Mutating a nanobody against a Bradymonadales CdiI immunity protein

The target was a CdiI immunity protein domain-containing protein from Bradymonadales.

Target sequence: MNSNTERPQSLLDRWADFIRDVARGYTFTIYDYENDLSIRDHLERMFVELNSDSVSALIQQRVEVLDDVYRRVTTFVESPPWKHSRDKSDLSWWWHRVPNKLVGDLAEDLKDL

Starting nanobody, numbered sequentially along the chain: QVQLVESGGGSVQAGGSLRLSCAASGNTSRILGIGWFRQAPGKEREGVAALYILFGDTYYADSVKGRFTVSLDNAKNTVYLQMNSLKPEDTALYYCAAQRVENVRLSIDPKYFDYWGQGTQVTVSA

Folding the sequences together gives this model.
């Protein structure tokens, strides 16, 4: 069993990096996008496992601000295009969003859907 | 609201160095980034450098790359612009500005910055 014990700060940095790429125009494939988006699933699980009382207010505030940026650089879709949408009856809100800027390989991949 | 106060401007001979400070106060929790801009007489205000605090990215205009460095002191809520190898063409009024996450554009265009300092003069003599 592969145990991922990545620190909260490292996951937050990866979430921030991904959002920056989305805001600038995410150019990689739909598979790359799904993998990066899953970072937010990891963050969510980590917060549940660590108990919110042990996560600093600054970390929580940073997640909230980052999530708001993601919502502002993406658009809601009721039927998300992700091949690996895991549980369609209970998708987390970030899986229901697609980038406002559609460029590169991602844009081409989304055309086929 | 966010208030920005620049300091560290002054006069220096070509080849010299100055360090500008931009102290931020107020509610800074939603600041995407702090940018440095400059305006010389008769010219458009232009982006010089920026630190996108939320993402950890930096930006430098080609004219200052390798000579200027932007950095953050989180404890003091202060962004610095270290200016080395100064040239007469660096003479300008330097402003710091803050961009809110609500106005997210990863661009150093002044129109995307919401809060502005009063400016600090930098004069570089030949």
């Amino acid at each position: 069993m592969n145990s991922n014990t990545e620190r909260p700060q490292s996951l937050l940095d990866r979430w921030a990096d991904f959002i920056r790429d989305v805001a600038r125009g995410y150019t990689f494939t739909i598979y790359d996008y799904e993998n990066d988006l899953s970072i937010r699933d990891h963050l969510e699980r980590m917060f549940v496992e660590l108990n919110s009382d042990s996560v600093s207010a600054l970390i929580q505030q940073r997640v909230e601000v980052l999530d708001d940026v993601y919502r502002r650089v993406t658009t809601f879709v009721e039927s998300p295009p992700w091949k690996h949408s895991r549980d369609k009856s209970d998708l987390s809100w970030w899986w229901h969003r697609v980038p406002n800027k559609l460029v590169g390989d991602l844009a081409e991949d989304l055309k086929d859907l | 609201q966010v208030q920005l106060v620049e300091s560290g401007g002054g006069s220096v001979q070509a080849g010299g160095s100055l360090r500008l400070s931009c102290a931020a106060s107020g509610n800074t929790s939603r600041i995407l980034g702090i940018g440095w801009f400059r305006q010389a007489p008769g010219k458009e205000r232009e982006g010089v450098a920026a630190l996108y605090i939320l993402f950890g990215d930096t930006y430098y205009a080609d004219s200052v790359k390798g000579r200027f460095t932007v950095s953050l002191d989180n404890a003091k809520n202060t962004v610095y612009l270290q200016m080395n190898s100064l040239k007469p063409e660096d003479t300008a009024l330097y402003y710091c500005a803050a961009q809110r996450v609500e106005n997210v554009r990863l661009s150093i265009d002044p129109k995307y910055f919401d809060y502005w300092g009063q400016g600090t003069q930098v004069t570089v003599s030949a």

All structures and binding outcomes here were predicted by computation, and none was measured in an experiment.

1. With D57→T and V101→L, the nanobody was expected to be a much weaker binder than the starting design, which served as the reference. In CDR2, D57 had formed salt bridges with target R20 and R24, while V101 in CDR3 had rested on target V65 and V69. The variant could not be placed reliably on the target, so the lost charge and the bulkier leucine were both only possible causes.

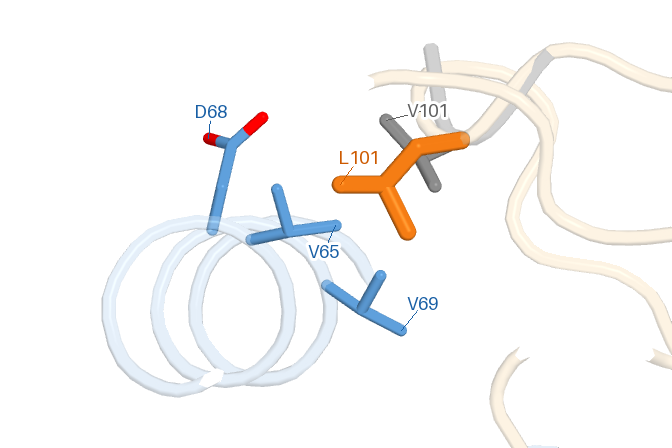
V101→L laid onto the reference pose near target V65, D68 and V69, with the old side chain gray, the new one orange and target residues blue. Here and below, any dashes link polar atoms that lie close in one sampled model; the text follows the consensus of the predictions, so the two can differ.

2. D57→L with E102→K gave a much weaker predicted binder, with no dependable pose. Binder D57 had paired with target R20 and R24, and E102 in CDR3 had lain against target R72. Removing both acids and adding a lysine may have suited this arginine-rich surface poorly.

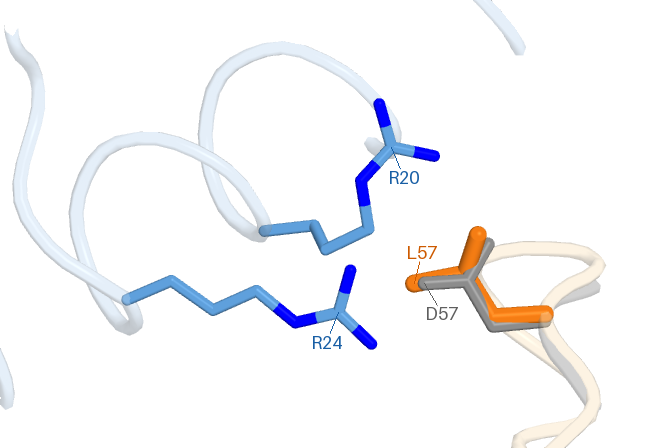
D57→L laid onto the reference pose beside target R20 and R24.

3. The CDR2 mutations L54→I and F55→L were expected to weaken binding greatly. L54 had touched target V65 and L66, and the F55 ring had covered the helical target residues A16, I19 and R20. Both replacements were hydrophobic, yet no convincing complex emerged, which suggested that side-chain shape mattered in at least one place.

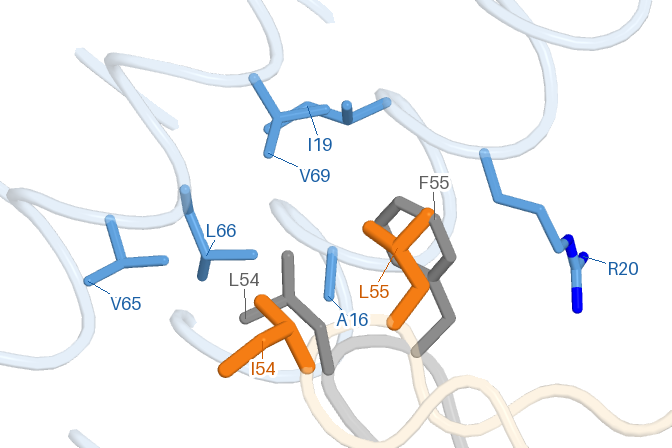
L54→I and F55→L with target A16, I19, R20, V65, L66 and V69.

4. A variant carrying L54→D and E102→Q was predicted to be a far weaker binder, and its position on the target was uncertain. Aspartate would have put a charge where binder L54 met the nonpolar target V65 and L66, which is usually costly. Glutamine also removed a negative charge beside target R72.

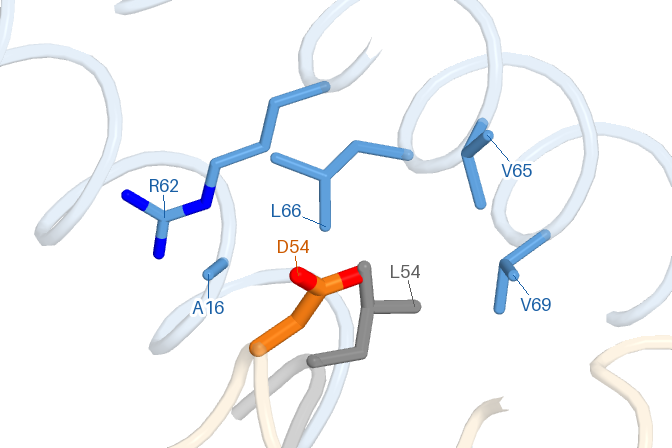
L54→D laid onto the reference pose among target A16, R62, V65, L66 and V69.

5. For D57→E plus E102→A, the expectation was a much weaker binder. Glutamate kept the charge that had paired with target R20 and R24 but lengthened its reach, while alanine removed most of the side chain that had met target R72. Without a trustworthy pose, the contacts could not say which mattered.

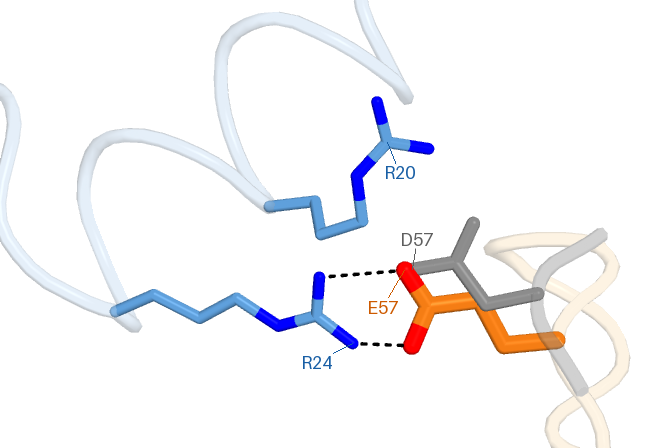
D57→E with target R20 and R24.

6. S29→R and F55→I together made a much weaker binder in the prediction, with no settled placement. S29 in CDR1 had hydrogen-bonded to target Q61, and binder F55 had lain across target A16, I19 and R20. Arginine may have been too long for the serine's role, or isoleucine a poor substitute for the flat ring.

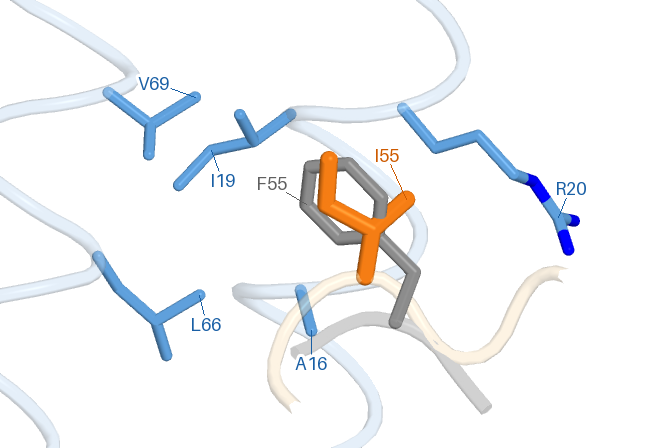
F55→I with target A16, I19, R20, L66 and V69.

7. Combining F55→L with D57→Q was expected to yield a far weaker binder. Both original residues had contacted target R20, one with its ring and the other through a salt bridge. Altering them together may have loosened the hold on that arginine, though there was no reliable structure to confirm it.

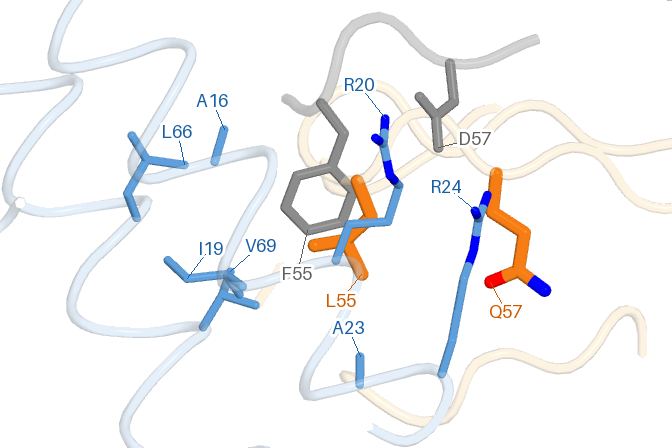
F55→L and D57→Q with target residues including A16, I19, R20 and R24.

8. With L54→S and R105→D, the variant was expected to be a much stronger binder, and it became the reference. S54 still touched target V65 and L66 and added a backbone hydrogen bond to target R62. Binder L32 gained contact with target V69, and binder F55 with target L66 and V69. In exchange, binder D57 lost its salt bridge to target R24, and binder E102 and L106 stopped packing against target R72 and A23, respectively. Position 105 in CDR3 had no lasting target contact before or after. The smaller serine may have let its neighbors settle closer, and the charge reversal may have suited the target's arginines at a distance, but neither mutation was tried alone.

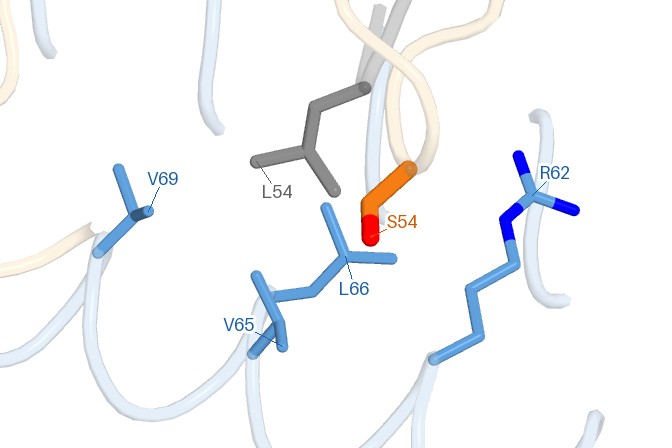
L54→S with target R62, V65, L66 and V69.

9. R30→F with S54→P produced a much weaker predicted binder than the new reference. In CDR1, R30 gave up its salt bridge to target D68, and the phenylalanine lay against target E64, V65 and D68 instead. P54 kept the serine's contacts, but binder L32 and F55 both left target V69, and binder E102 traded its backbone hydrogen bond to target R72 for packing. Either the lost charge pair or a stiffened CDR2 could have been responsible.

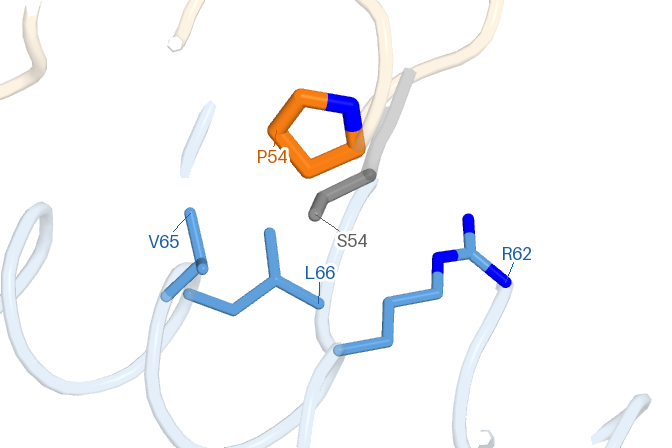
S54→P with target R62, V65 and L66.

10. The variant with T28→S and F55→I was expected to be a weaker binder. T28 in CDR1 had only grazed target Q61, and serine made no consistent contact. Binder F55 had spanned target A16, I19, R20, L66 and V69, whereas isoleucine reached only R20. Binder D57 also switched its salt bridge from target R20 to R24, and binder Y59 lost a hydrogen bond to that same R24. The reduced hydrophobic coverage seemed the likeliest cause.

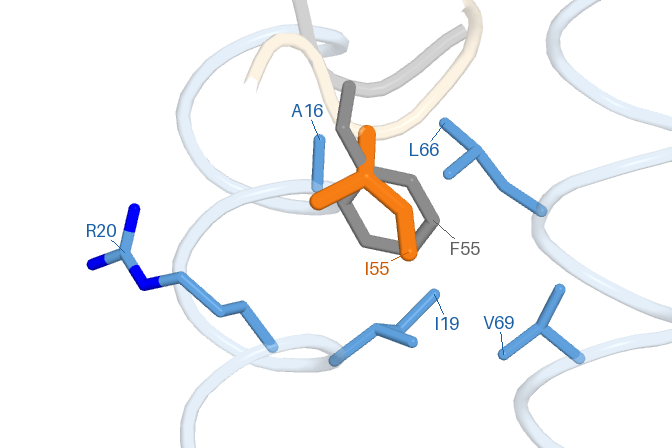
F55→I among target A16, I19, R20, L66 and V69.

11. S54→G and D57→Y were predicted to make binding far weaker, and the nanobody docked differently. Glycine kept none of the serine's contacts with target R62, V65 and L66. Binder position 57, formerly paired with target R20, now placed its tyrosine against target Q61 and V65. A more flexible loop carrying a bulky ring may no longer have fitted the earlier site.

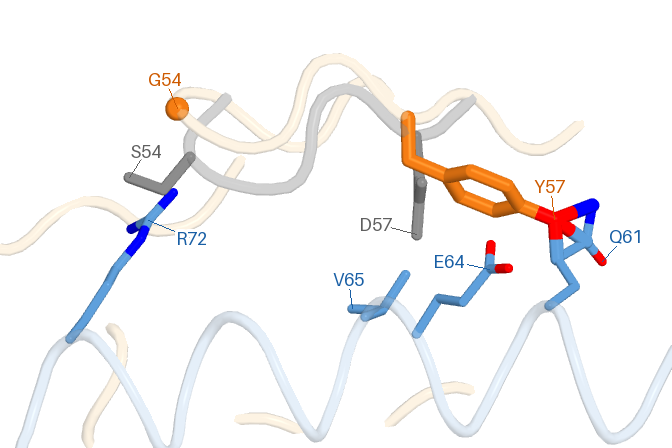
S54→G and D57→Y near target Q61, E64, V65 and R72, with the reference laid onto the variant's pose.

12. Pairing D57→E with E102→P gave what was expected to be a much weaker binder, with no credible pose. In the reference, D57 had formed a salt bridge with target R20, and E102 a backbone hydrogen bond with target R72. Proline restricts the backbone and lacks an amide hydrogen, so it may have disrupted that bond, although the longer acid at 57 could also have contributed.

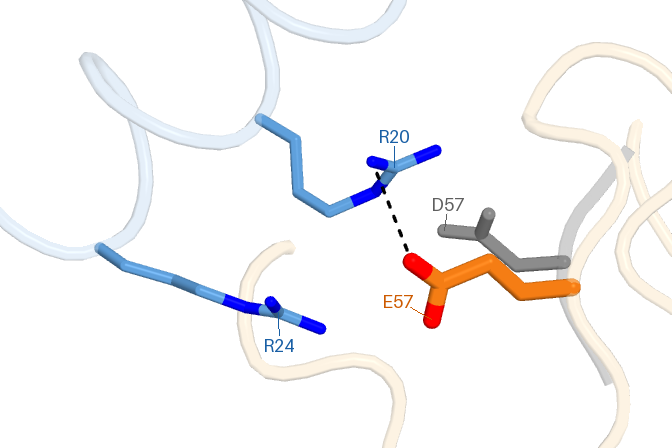
D57→E beside target R20 and R24.

13. D57→L and V101→I gave a stronger predicted binder, and both were carried into the reference. L57 packed against target R20 in place of the salt bridge, plausibly using the nonpolar stretch of the arginine side chain. I101 kept the valine's contacts with target D68 and V69 and also reached target V65. Either mutation could have supplied the gain. D57→L had also appeared in variant 2, so that loss probably reflected E102→K or the earlier background.

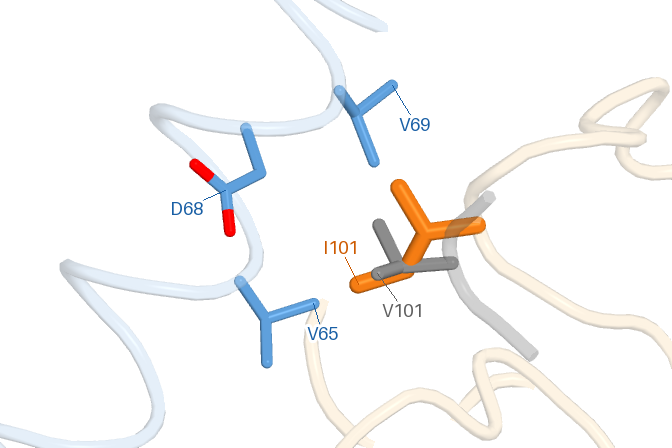
V101→I with target V65, D68 and V69.

14. With R30→L and F55→W, the nanobody was expected to be a weaker binder than this reference, and its pose changed. Binder position 30 lost its salt bridge to target D68 and found no stable partner. W55 left target A16, I19, R20 and L66 to lie on target V65, D68 and V69, hydrogen-bonding to D68. Tryptophan may have been too large for the phenylalanine's site.

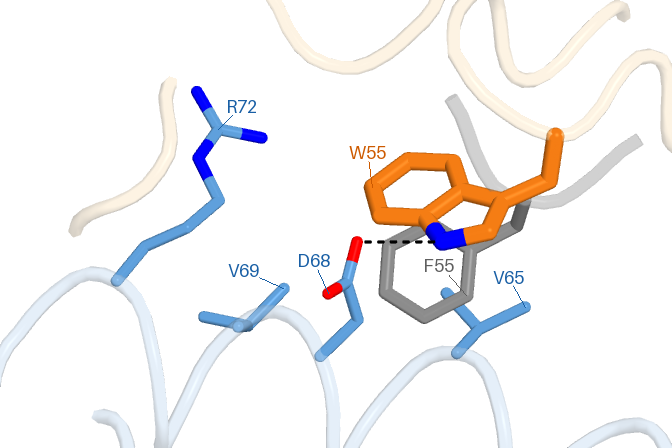
F55→W near target V65, D68, V69 and R72, with the reference laid onto the variant's pose.

15. For L57→G plus L106→M, the prediction was a much weaker binder. Both leucines had leaned on target R20, and L106 in CDR3 had also made a backbone hydrogen bond to target R24. Glycine held no contact, and methionine merely brushed R24. Binder V104 and L32 also came away from target R72 and V69, respectively, while binder R30 sat near the like-charged R72. Losing the packing around R20 appeared to unsettle the wider interface.

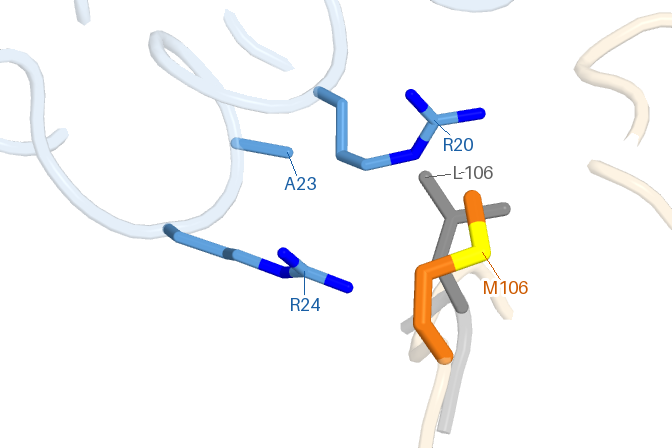
L106→M with target R20, A23 and R24.

16. L32→I together with F55→Y was expected to make a weaker binder, in a different pose. L32 in CDR1 had rested on target V69, but isoleucine only skimmed target V65 and V69. Y55 left the phenylalanine's site for target V65 and D68 and, like the tryptophan, hydrogen-bonded to D68. Its hydroxyl may have been hard to accommodate in the original, largely nonpolar site.

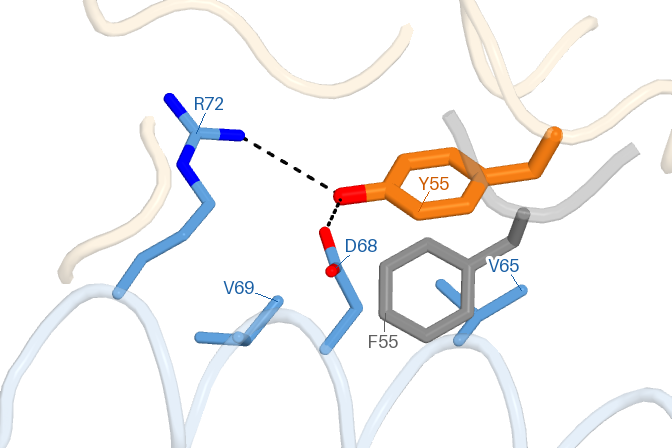
F55→Y near target V65, D68, V69 and R72, with the reference laid onto the variant's pose.

17. A variant with I101→V and E102→P was predicted to be a far weaker binder and could not be docked with confidence. Binder I101 had contacted target V65, D68 and V69, next to the backbone hydrogen bond between binder E102 and target R72. Valine had been compatible with a defined pose in earlier references, so suspicion fell mainly on the proline.

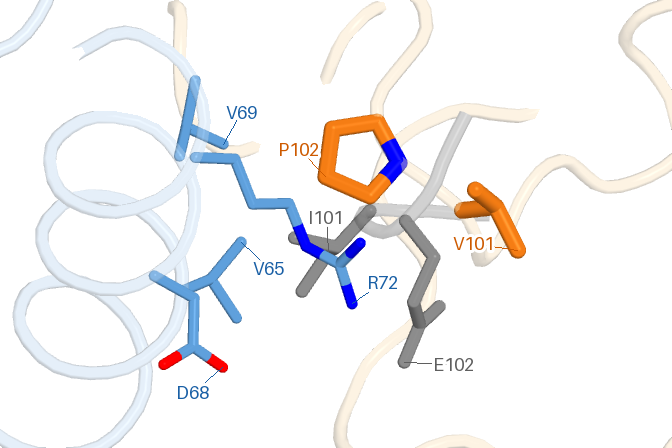
I101→V and E102→P with target V65, D68, V69 and R72.

The best design was variant 13, carrying L54→S, D57→L, V101→I and R105→D. It was expected to be a much stronger binder than the starting nanobody, and its interface was modelled with moderate confidence.

Final sequence: QVQLVESGGGSVQAGGSLRLSCAASGNTSRILGIGWFRQAPGKEREGVAALYISFGLTYYADSVKGRFTVSLDNAKNTVYLQMNSLKPEDTALYYCAAQRIENVDLSIDPKYFDYWGQGTQVTVSA

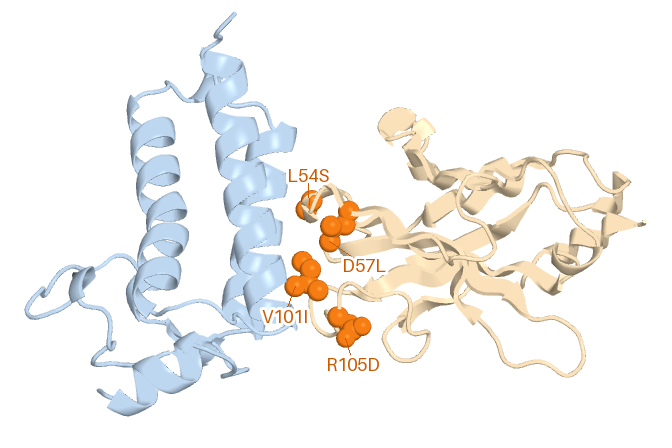
The whole final complex, with the target pale blue, the binder pale orange and the side chains that differ from the start as orange spheres.

Against this target, the predictions favored hydrophobic coverage of the helical surface around A16, I19, V65, L66 and V69. On the binder, that meant phenylalanine at 55 spanning the patch, with leucine at 32 and isoleucine at 101 meeting target V69. A small serine suited position 54, where a backbone hydrogen bond reached target R62. Leucines at 57 and 106 packed against target R20, so an acid at 57 was not essential. The favored design also kept binder R30 paired with target D68, held target R72 through binder V104 and a backbone hydrogen bond with binder E102, and carried aspartate at 105 outside the direct contacts.

The predictions disfavored variants with aliphatic residues or larger rings at binder position 55, glycine at 54 or 57, proline at 54 or 102, or a nonpolar replacement for R30. Because the mutations came in pairs, each of these single-position preferences remained an inference.